Target, the acetolactate synthase small subunit from a Methanophagales archaeon: MTVAIKGTESELEKVRKQISNLIEVVKVVDLMQEEPIIRDLSLLKVHVKDSKARSEVMQLAESYSAKIVDATLDSVTLELTEEPKRIDRFVDLMKHFGLKQLFRTGITAIGTASGTDK

Starting antibody Fv: VH: QVQLQESGPGLVKPSETLSVTCTVSGGSINDFDYSWGWIRQPPGKGLEWIGSIFDSGIANYNPSLKSRVTISVDTSKNQFSLKLSSVTAADTAVYYCARGHLKTESGNLYDFDGYIDHWGQGTLVTVSS VL: DIQMTQSPSTLSASVGDSVTITCRASQSDDSSFAWYQQKPGKAPKLLIYKASTLESGVPSRFSGSGSGTEFTLTISSLQPDDFATYYCQQDDGNTYTFGQGTKLEIK

Predicted complex (target, then binder):
Amino acid sequence: MTVAIKGTESELEKVRKQISNLIEVVKVVDLMQEEPIIRDLSLLKVHVKDSKARSEVMQLAESYSAKIVDATLDSVTLELTEEPKRIDRFVDLMKHFGLKQLFRTGITAIGTASGTDK
Amino acid sequence: QVQLQESGPGLVKPSETLSVTCTVSGGSINDFDYSWGWIRQPPGKGLEWIGSIFDSGIANYNPSLKSRVTISVDTSKNQFSLKLSSVTAADTAVYYCARGHLKTESGNLYDFDGYIDHWGQGTLVTVSS
Amino acid sequence: DIQMTQSPSTLSASVGDSVTITCRASQSDDSSFAWYQQKPGKAPKLLIYKASTLESGVPSRFSGSGSGTEFTLTISSLQPDDFATYYCQQDDGNTYTFGQGTKLEIK
């Protein structure tokens, strides 16, 4: 099970200790110590007010290797699978045009050979 | 509760730059759930949105004002600021800072709908010789 | 650009009445519509967002409805505190547009 938690260092340590105290939990692994590969899948619905905006959105989608999964005269629907921070940047850019909906599956991660598991 | 407070000179000469700063307390300007905006109201008239800035530093501006307006953020002071250049008497107004709601979360789905959930008290800026 | 036409400009009513204020947008965007109340010398206050959702602390006599290009604010059983100016607002995704305002006056 991969759990993502946002907070201060003290808040995160409190959560780690609480999870470790559960009878069913055998081991807690902090994947950030293992130099992980992290991915998230996102779907974005973006309103575009004119053909110029639609073209700019499509250009930015191509730059991020996002897939255009639907397009109308006034909307573009995009799929992007990337690192969370790169999705965040793409989402911020889409706010400029007319981001109406965002769906994110949440992160999935795997440790790498260059990381060490202690 | 978040609170917003405008500050700045109340009098600006024509052709100069109008500058107002908003200090945010009870919340962080770096919160990506919100935007930070400026709205003005000329005396006896309606509301006009000037622009908004996101935590990323990306800003959207009213097209009618875009050439004269800059909004910026100072995260170390938890402040955001408005500069409006080349002012005339038509720019005399009460200037409000505001926190804009950006998104509503429902499970993994985020719906983006922009509305202002908190307003500052407003500060009158007069453009006069 | 989106144009917002708010009507009426001025509305006279008595305590206990029900009134309706209408906003029409030049383009459809039903997900981002809000209503604000402003009293003289004060900042506006959010009443309704997402066309019909009441903000916390707003009395239930306020209600909003509408979709597409037409949105309404209804105030039932008017109280003295309700006499103020009301504004609608739409977010088209990157710009906010306000209606011209409706002044609700006591009759």

The site centred on a target helix spanning V91 to F97 and the following strand, K100 to R104. Heavy-chain CDR-H3 ran along the strand, where its N108, Y110 and F112 made backbone hydrogen bonds with target R104, L102 and K100, respectively. CDR-H2 lay against the helix, and light-chain N94 bonded to the backbone of target H96. Residues are numbered sequentially along each chain, not by an antibody scheme. All structures and binding effects described here were computed, not measured at the bench.

The first design combined L to I at heavy-chain position 109 with N to D at light-chain position 94, and was predicted to impair binding severely. In the parent, heavy-chain L109 rested against target Q101 and F103, while light-chain N94 bonded to target H96. The variant could not be placed reliably. Aspartate cannot donate a hydrogen bond as asparagine can, a possible cause, but neither substitution was tested alone.

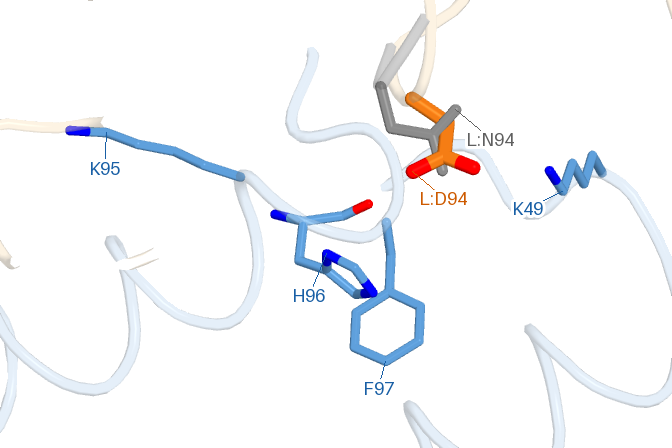
Light-chain N to D at position 94, overlaid on the parent's pose, with the old side chain gray, the new one orange and target K49, K95, H96 and F97 blue. The close-ups each come from a single predicted structure, whose polar contacts are dashed; the text counts only contacts that most of the models share.

Substituting F to Y at heavy-chain position 112 was predicted to improve binding, and this design became the parent. Tyrosine kept the packing against target L99, K100 and Q101 and the backbone bond to K100. Elsewhere, heavy-chain I58 and L102 lost their packing on the helix. The added hydroxyl may suit these partly polar surroundings, though the contacts did not explain the gain.

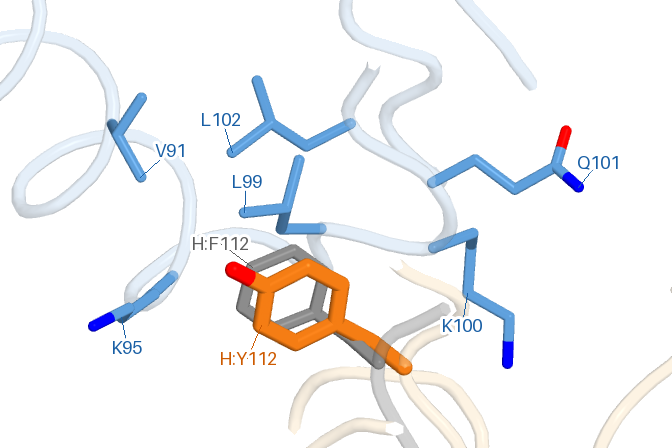
Heavy-chain F to Y at position 112, with target V91, K95 and L99 to L102.

A large predicted impairment followed from L to Q at heavy-chain position 109 together with D to L at heavy-chain position 111. L109 had packed against target F103, and D111 had hydrogen-bonded to target Q101. No dependable pose emerged. A leucine side chain cannot make that bond, which may have contributed.

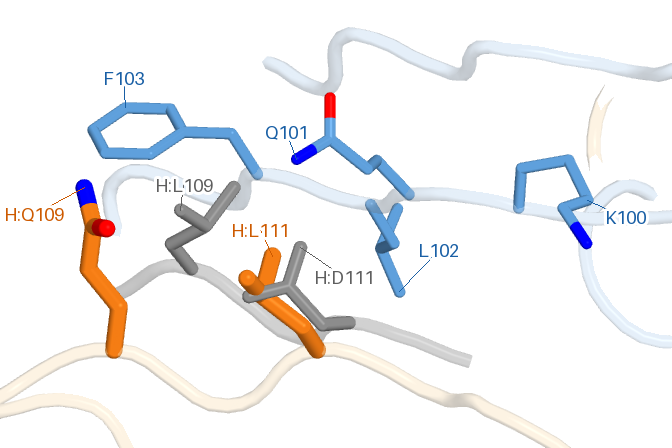
Heavy-chain L to Q at position 109 and D to L at position 111, overlaid on the parent's pose beside target K100 to F103.

G to K at light-chain position 93 was predicted to impair binding greatly. The glycine had grazed target K95 and F97 to K100, where the helix turns into the strand. The lysine variant's placement was uncertain; probably this spot had little room for a long, positive side chain.

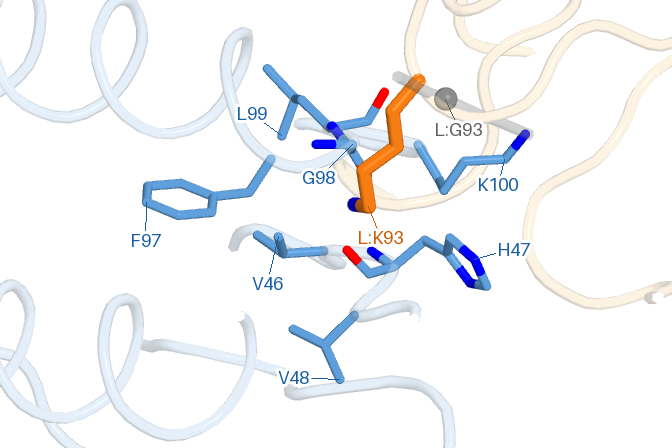
Light-chain G to K at position 93, overlaid on the parent's pose near target V46 to V48 and F97 to K100.

With D to Y at light-chain position 91, predicted binding was again heavily impaired. The aspartate had made only marginal contact with target K100, yet the variant had no convincing pose. Lost attraction to that lysine or the bulk of the ring could have been responsible.

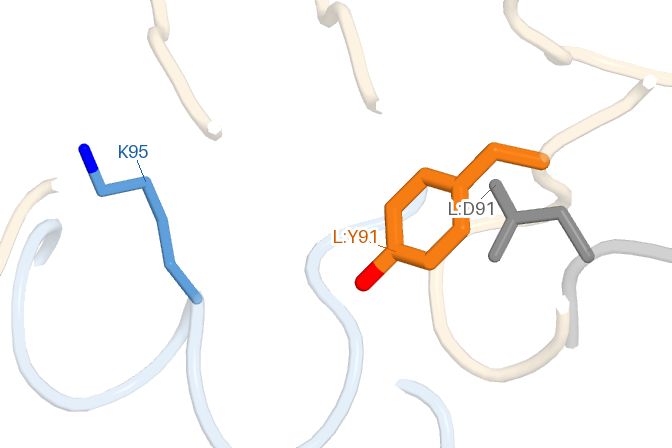
Light-chain D to Y at position 91, with target K95.

Pairing A to M at heavy-chain position 59 with Y to K at heavy-chain position 112 was predicted to impair binding sharply. A59 had merely brushed target H96, whereas Y112 had lain across target L99, K100 and Q101. The complex could not be modelled with confidence. Trading a ring for a positive charge beside target K100 was a plausible cause, although the methionine could not be excluded.

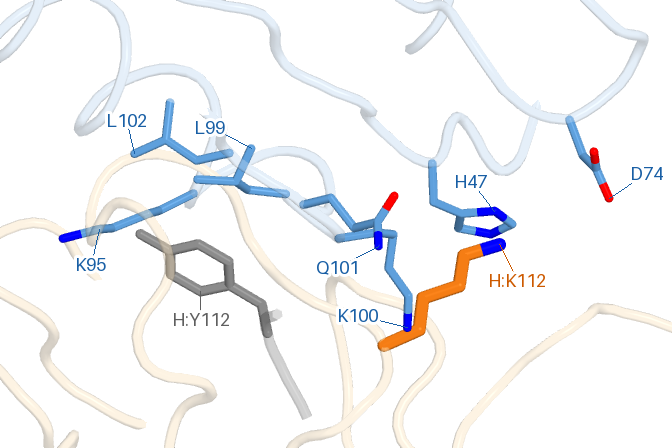
Heavy-chain Y to K at position 112, overlaid on the parent's pose among target H47, D74, K95 and L99 to L102.

The substitution D to K at light-chain position 30 strongly impaired computed binding. D30 had sat at the edge of contact with target K100, and the variant found no reliable placement. Reversing the charge likely introduced repulsion from this lysine-rich surface.

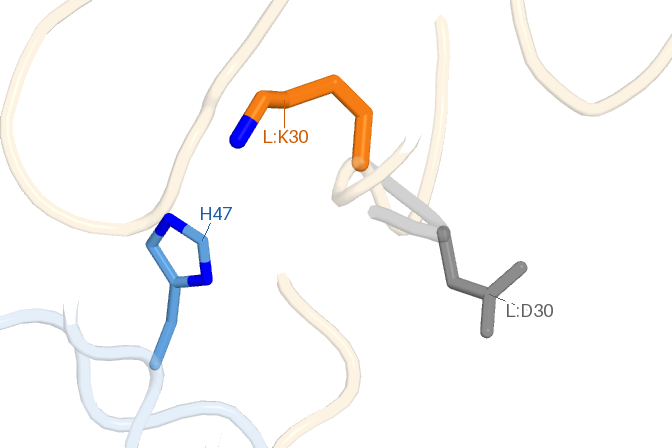
Light-chain D to K at position 30, overlaid on the parent's pose near target H47.

L to Q at heavy-chain position 109, now with N to F at light-chain position 94, was predicted to impair binding. Glutamine still packed against target F103, so that contact did not require leucine. The phenylalanine lay against target K49, H96 and F97 but gave up the hydrogen bond to the H96 backbone. The new packing may not have repaid that loss, though the two effects were not separated.

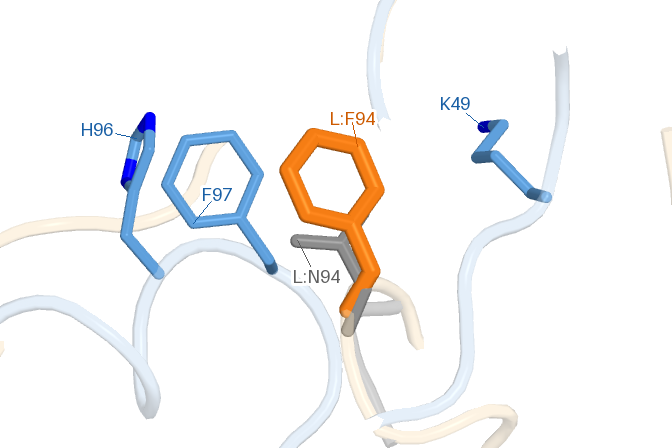
Light-chain N to F at position 94, with target K49, H96 and F97.

A design carrying K to F at heavy-chain position 103 and N to G at heavy-chain position 108 was predicted to improve binding and became the parent. The lysine had lacked a stable contact, whereas the new ring packed against target L99. Glycine shed the packing on target F103 and R104 but kept the backbone bond to R104. Heavy-chain F32 also gained packing on target V91 and K95 and a backbone hydrogen bond to K95. Broader hydrophobic contact may explain the gain, which belonged to the pair.

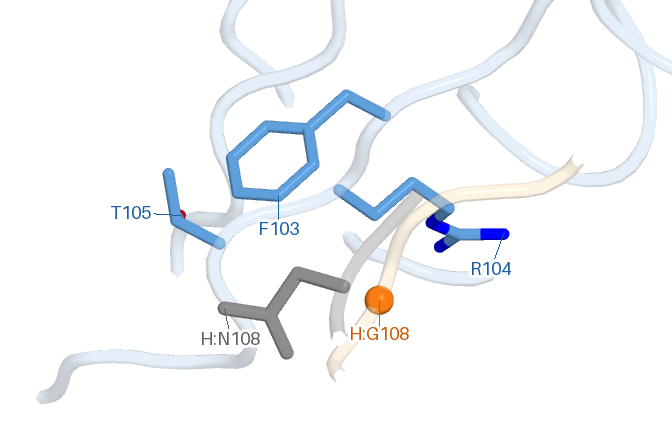
Heavy-chain N to G at position 108, with target F103, R104 and T105.

F to Y at heavy-chain position 54 was predicted to impair binding severely. Either ring packed against target K95, but light-chain D30 and D92 lost their backbone hydrogen bonds to target K100. The hydroxyl may have nudged the whole Fv; the local contact offered no explanation.

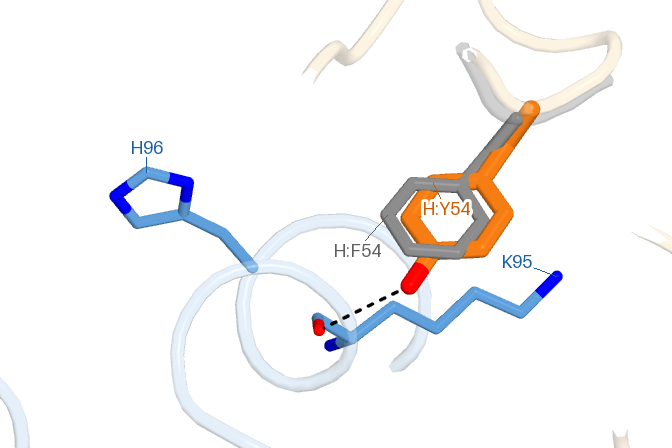
Heavy-chain F to Y at position 54, with target K95 and H96.

Predicted binding improved with G to H at heavy-chain position 100 plus T to V at light-chain position 95, and both were carried forward. The threonine had skimmed target K49, while the glycine and both new residues made no lasting target contact. Packing was lost between heavy-chain I58 and target D92, and between light-chain D29 and target H47. The contacts left the gain unexplained, although an effect on loop shape was conceivable.

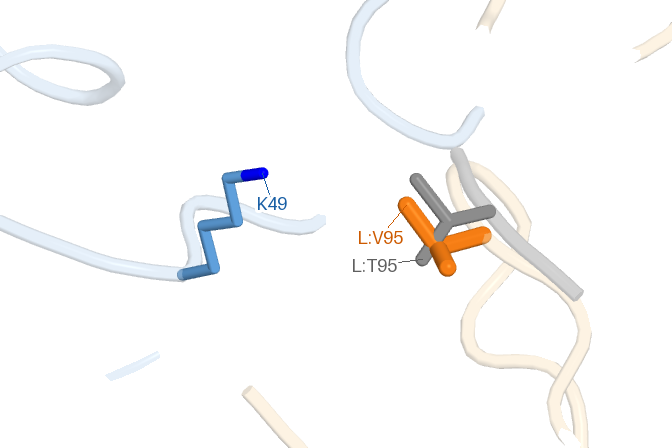
Light-chain T to V at position 95, with target K49.

Together, G to Y at heavy-chain position 107 and L to N at heavy-chain position 109 were predicted to impair binding greatly. G107 had lightly touched target F103, and L109 had covered target Q101 and F103. No trustworthy pose resulted. Lost glycine flexibility or reduced hydrophobic packing might have disturbed the pairing with the strand.

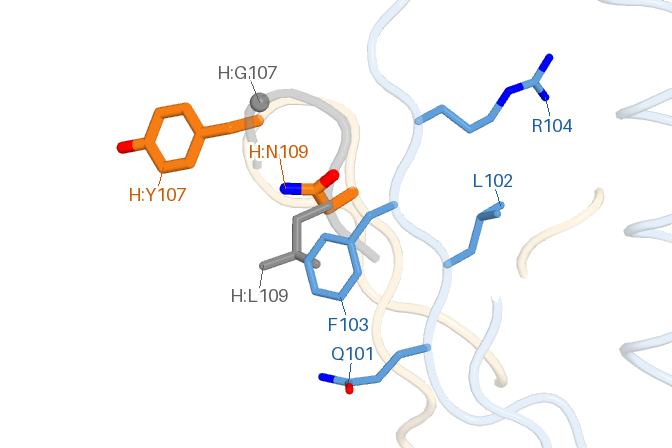
Heavy-chain G to Y at position 107 and L to N at position 109, overlaid on the parent's pose beside target Q101 to R104.

D to G at light-chain position 91 with D to E at light-chain position 92 also brought a large predicted impairment. Glycine lost the faint contact with target K100. Light-chain D92 had packed against target H47 and made a backbone hydrogen bond to K100, whereas glutamate only grazed H47. Light-chain N94 gained a bond to the target K95 backbone, but heavy-chain I58 lost its packing on target L93 and heavy-chain N60 its bonds to target H96. Keeping a negative charge at position 92 was apparently not enough for this pair.

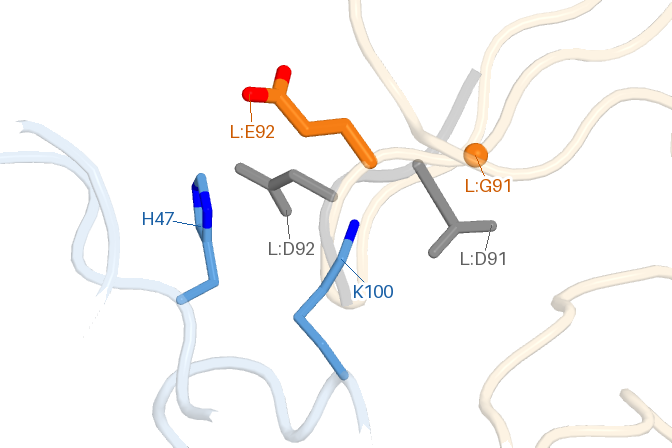
Light-chain D to G at position 91 and D to E at position 92, with target H47 and K100.

Combining L to E at heavy-chain position 102 with Y to W at heavy-chain position 110 was predicted to impair binding severely. The leucine had just reached target K95, while the tyrosine had packed and backbone-bonded with target L102. Neither replacement held a consistent contact, the pose shifted, and heavy-chain F32 and D55 lost their hydrogen bond and salt bridge to target K95. The larger ring may not have fitted along the strand, though the added charge could also have mattered.

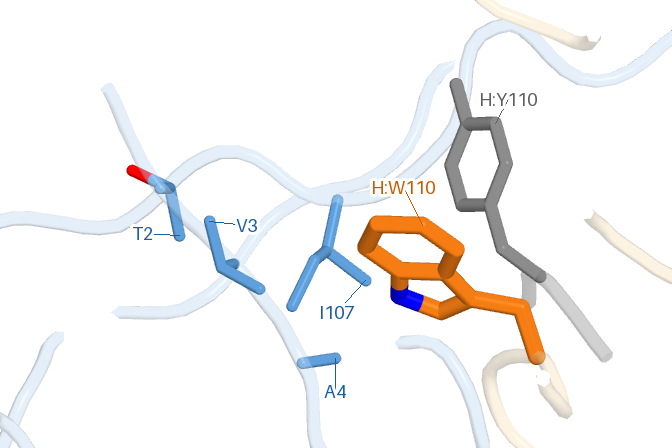
Heavy-chain Y to W at position 110, with the parent overlaid on the variant's pose near target T2, V3, A4 and I107.

The best design overall was: VH: QVQLQESGPGLVKPSETLSVTCTVSGGSINDFDYSWGWIRQPPGKGLEWIGSIFDSGIANYNPSLKSRVTISVDTSKNQFSLKLSSVTAADTAVYYCARHHLFTESGGLYDYDGYIDHWGQGTLVTVSS VL: DIQMTQSPSTLSASVGDSVTITCRASQSDDSSFAWYQQKPGKAPKLLIYKASTLESGVPSRFSGSGSGTEFTLTISSLQPDDFATYYCQQDDGNVYTFGQGTKLEIK

It carried heavy-chain H100, F103, G108 and Y112 and light-chain V95. Its interface was modelled confidently, and it was predicted to bind far better than the starting Fv.

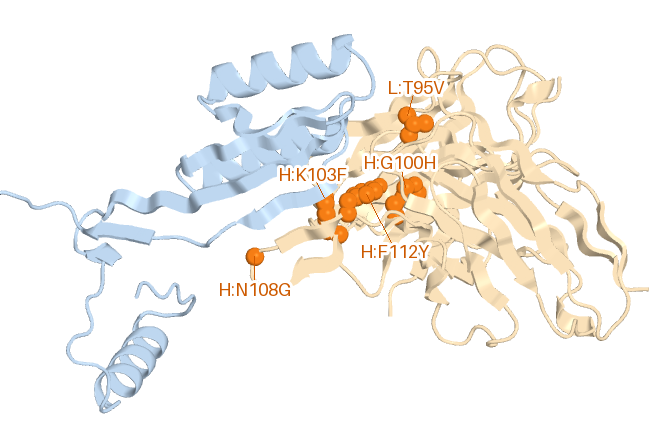
The final complex, with the target pale blue, the Fv pale orange and side chains that differ from the start as orange spheres.

The predictions favored a binder that paired its backbone with the target strand through heavy-chain positions 108, 110 and 112. The preferred side chains there were leucine at 109 over target F103, a hydrogen-bonding aspartate at 111 for target Q101, and tyrosines at 110 and 112. Around target V91, K95 and L99, they favored phenylalanines at heavy-chain 32, 54 and 103, with heavy-chain D55 forming a salt bridge to K95. Target H96 was best served by the amides of heavy-chain N60 and light-chain N94. Near target K45, H47 and K100, they favored light-chain aspartates at 30, 91 and 92 and glycine at 93. They disfavored new lysines near target K100, tyrosine at heavy-chain 54 or light-chain 91, and, on paired evidence only, replacing heavy-chain L109, Y110 or D111 or light-chain D92 or N94.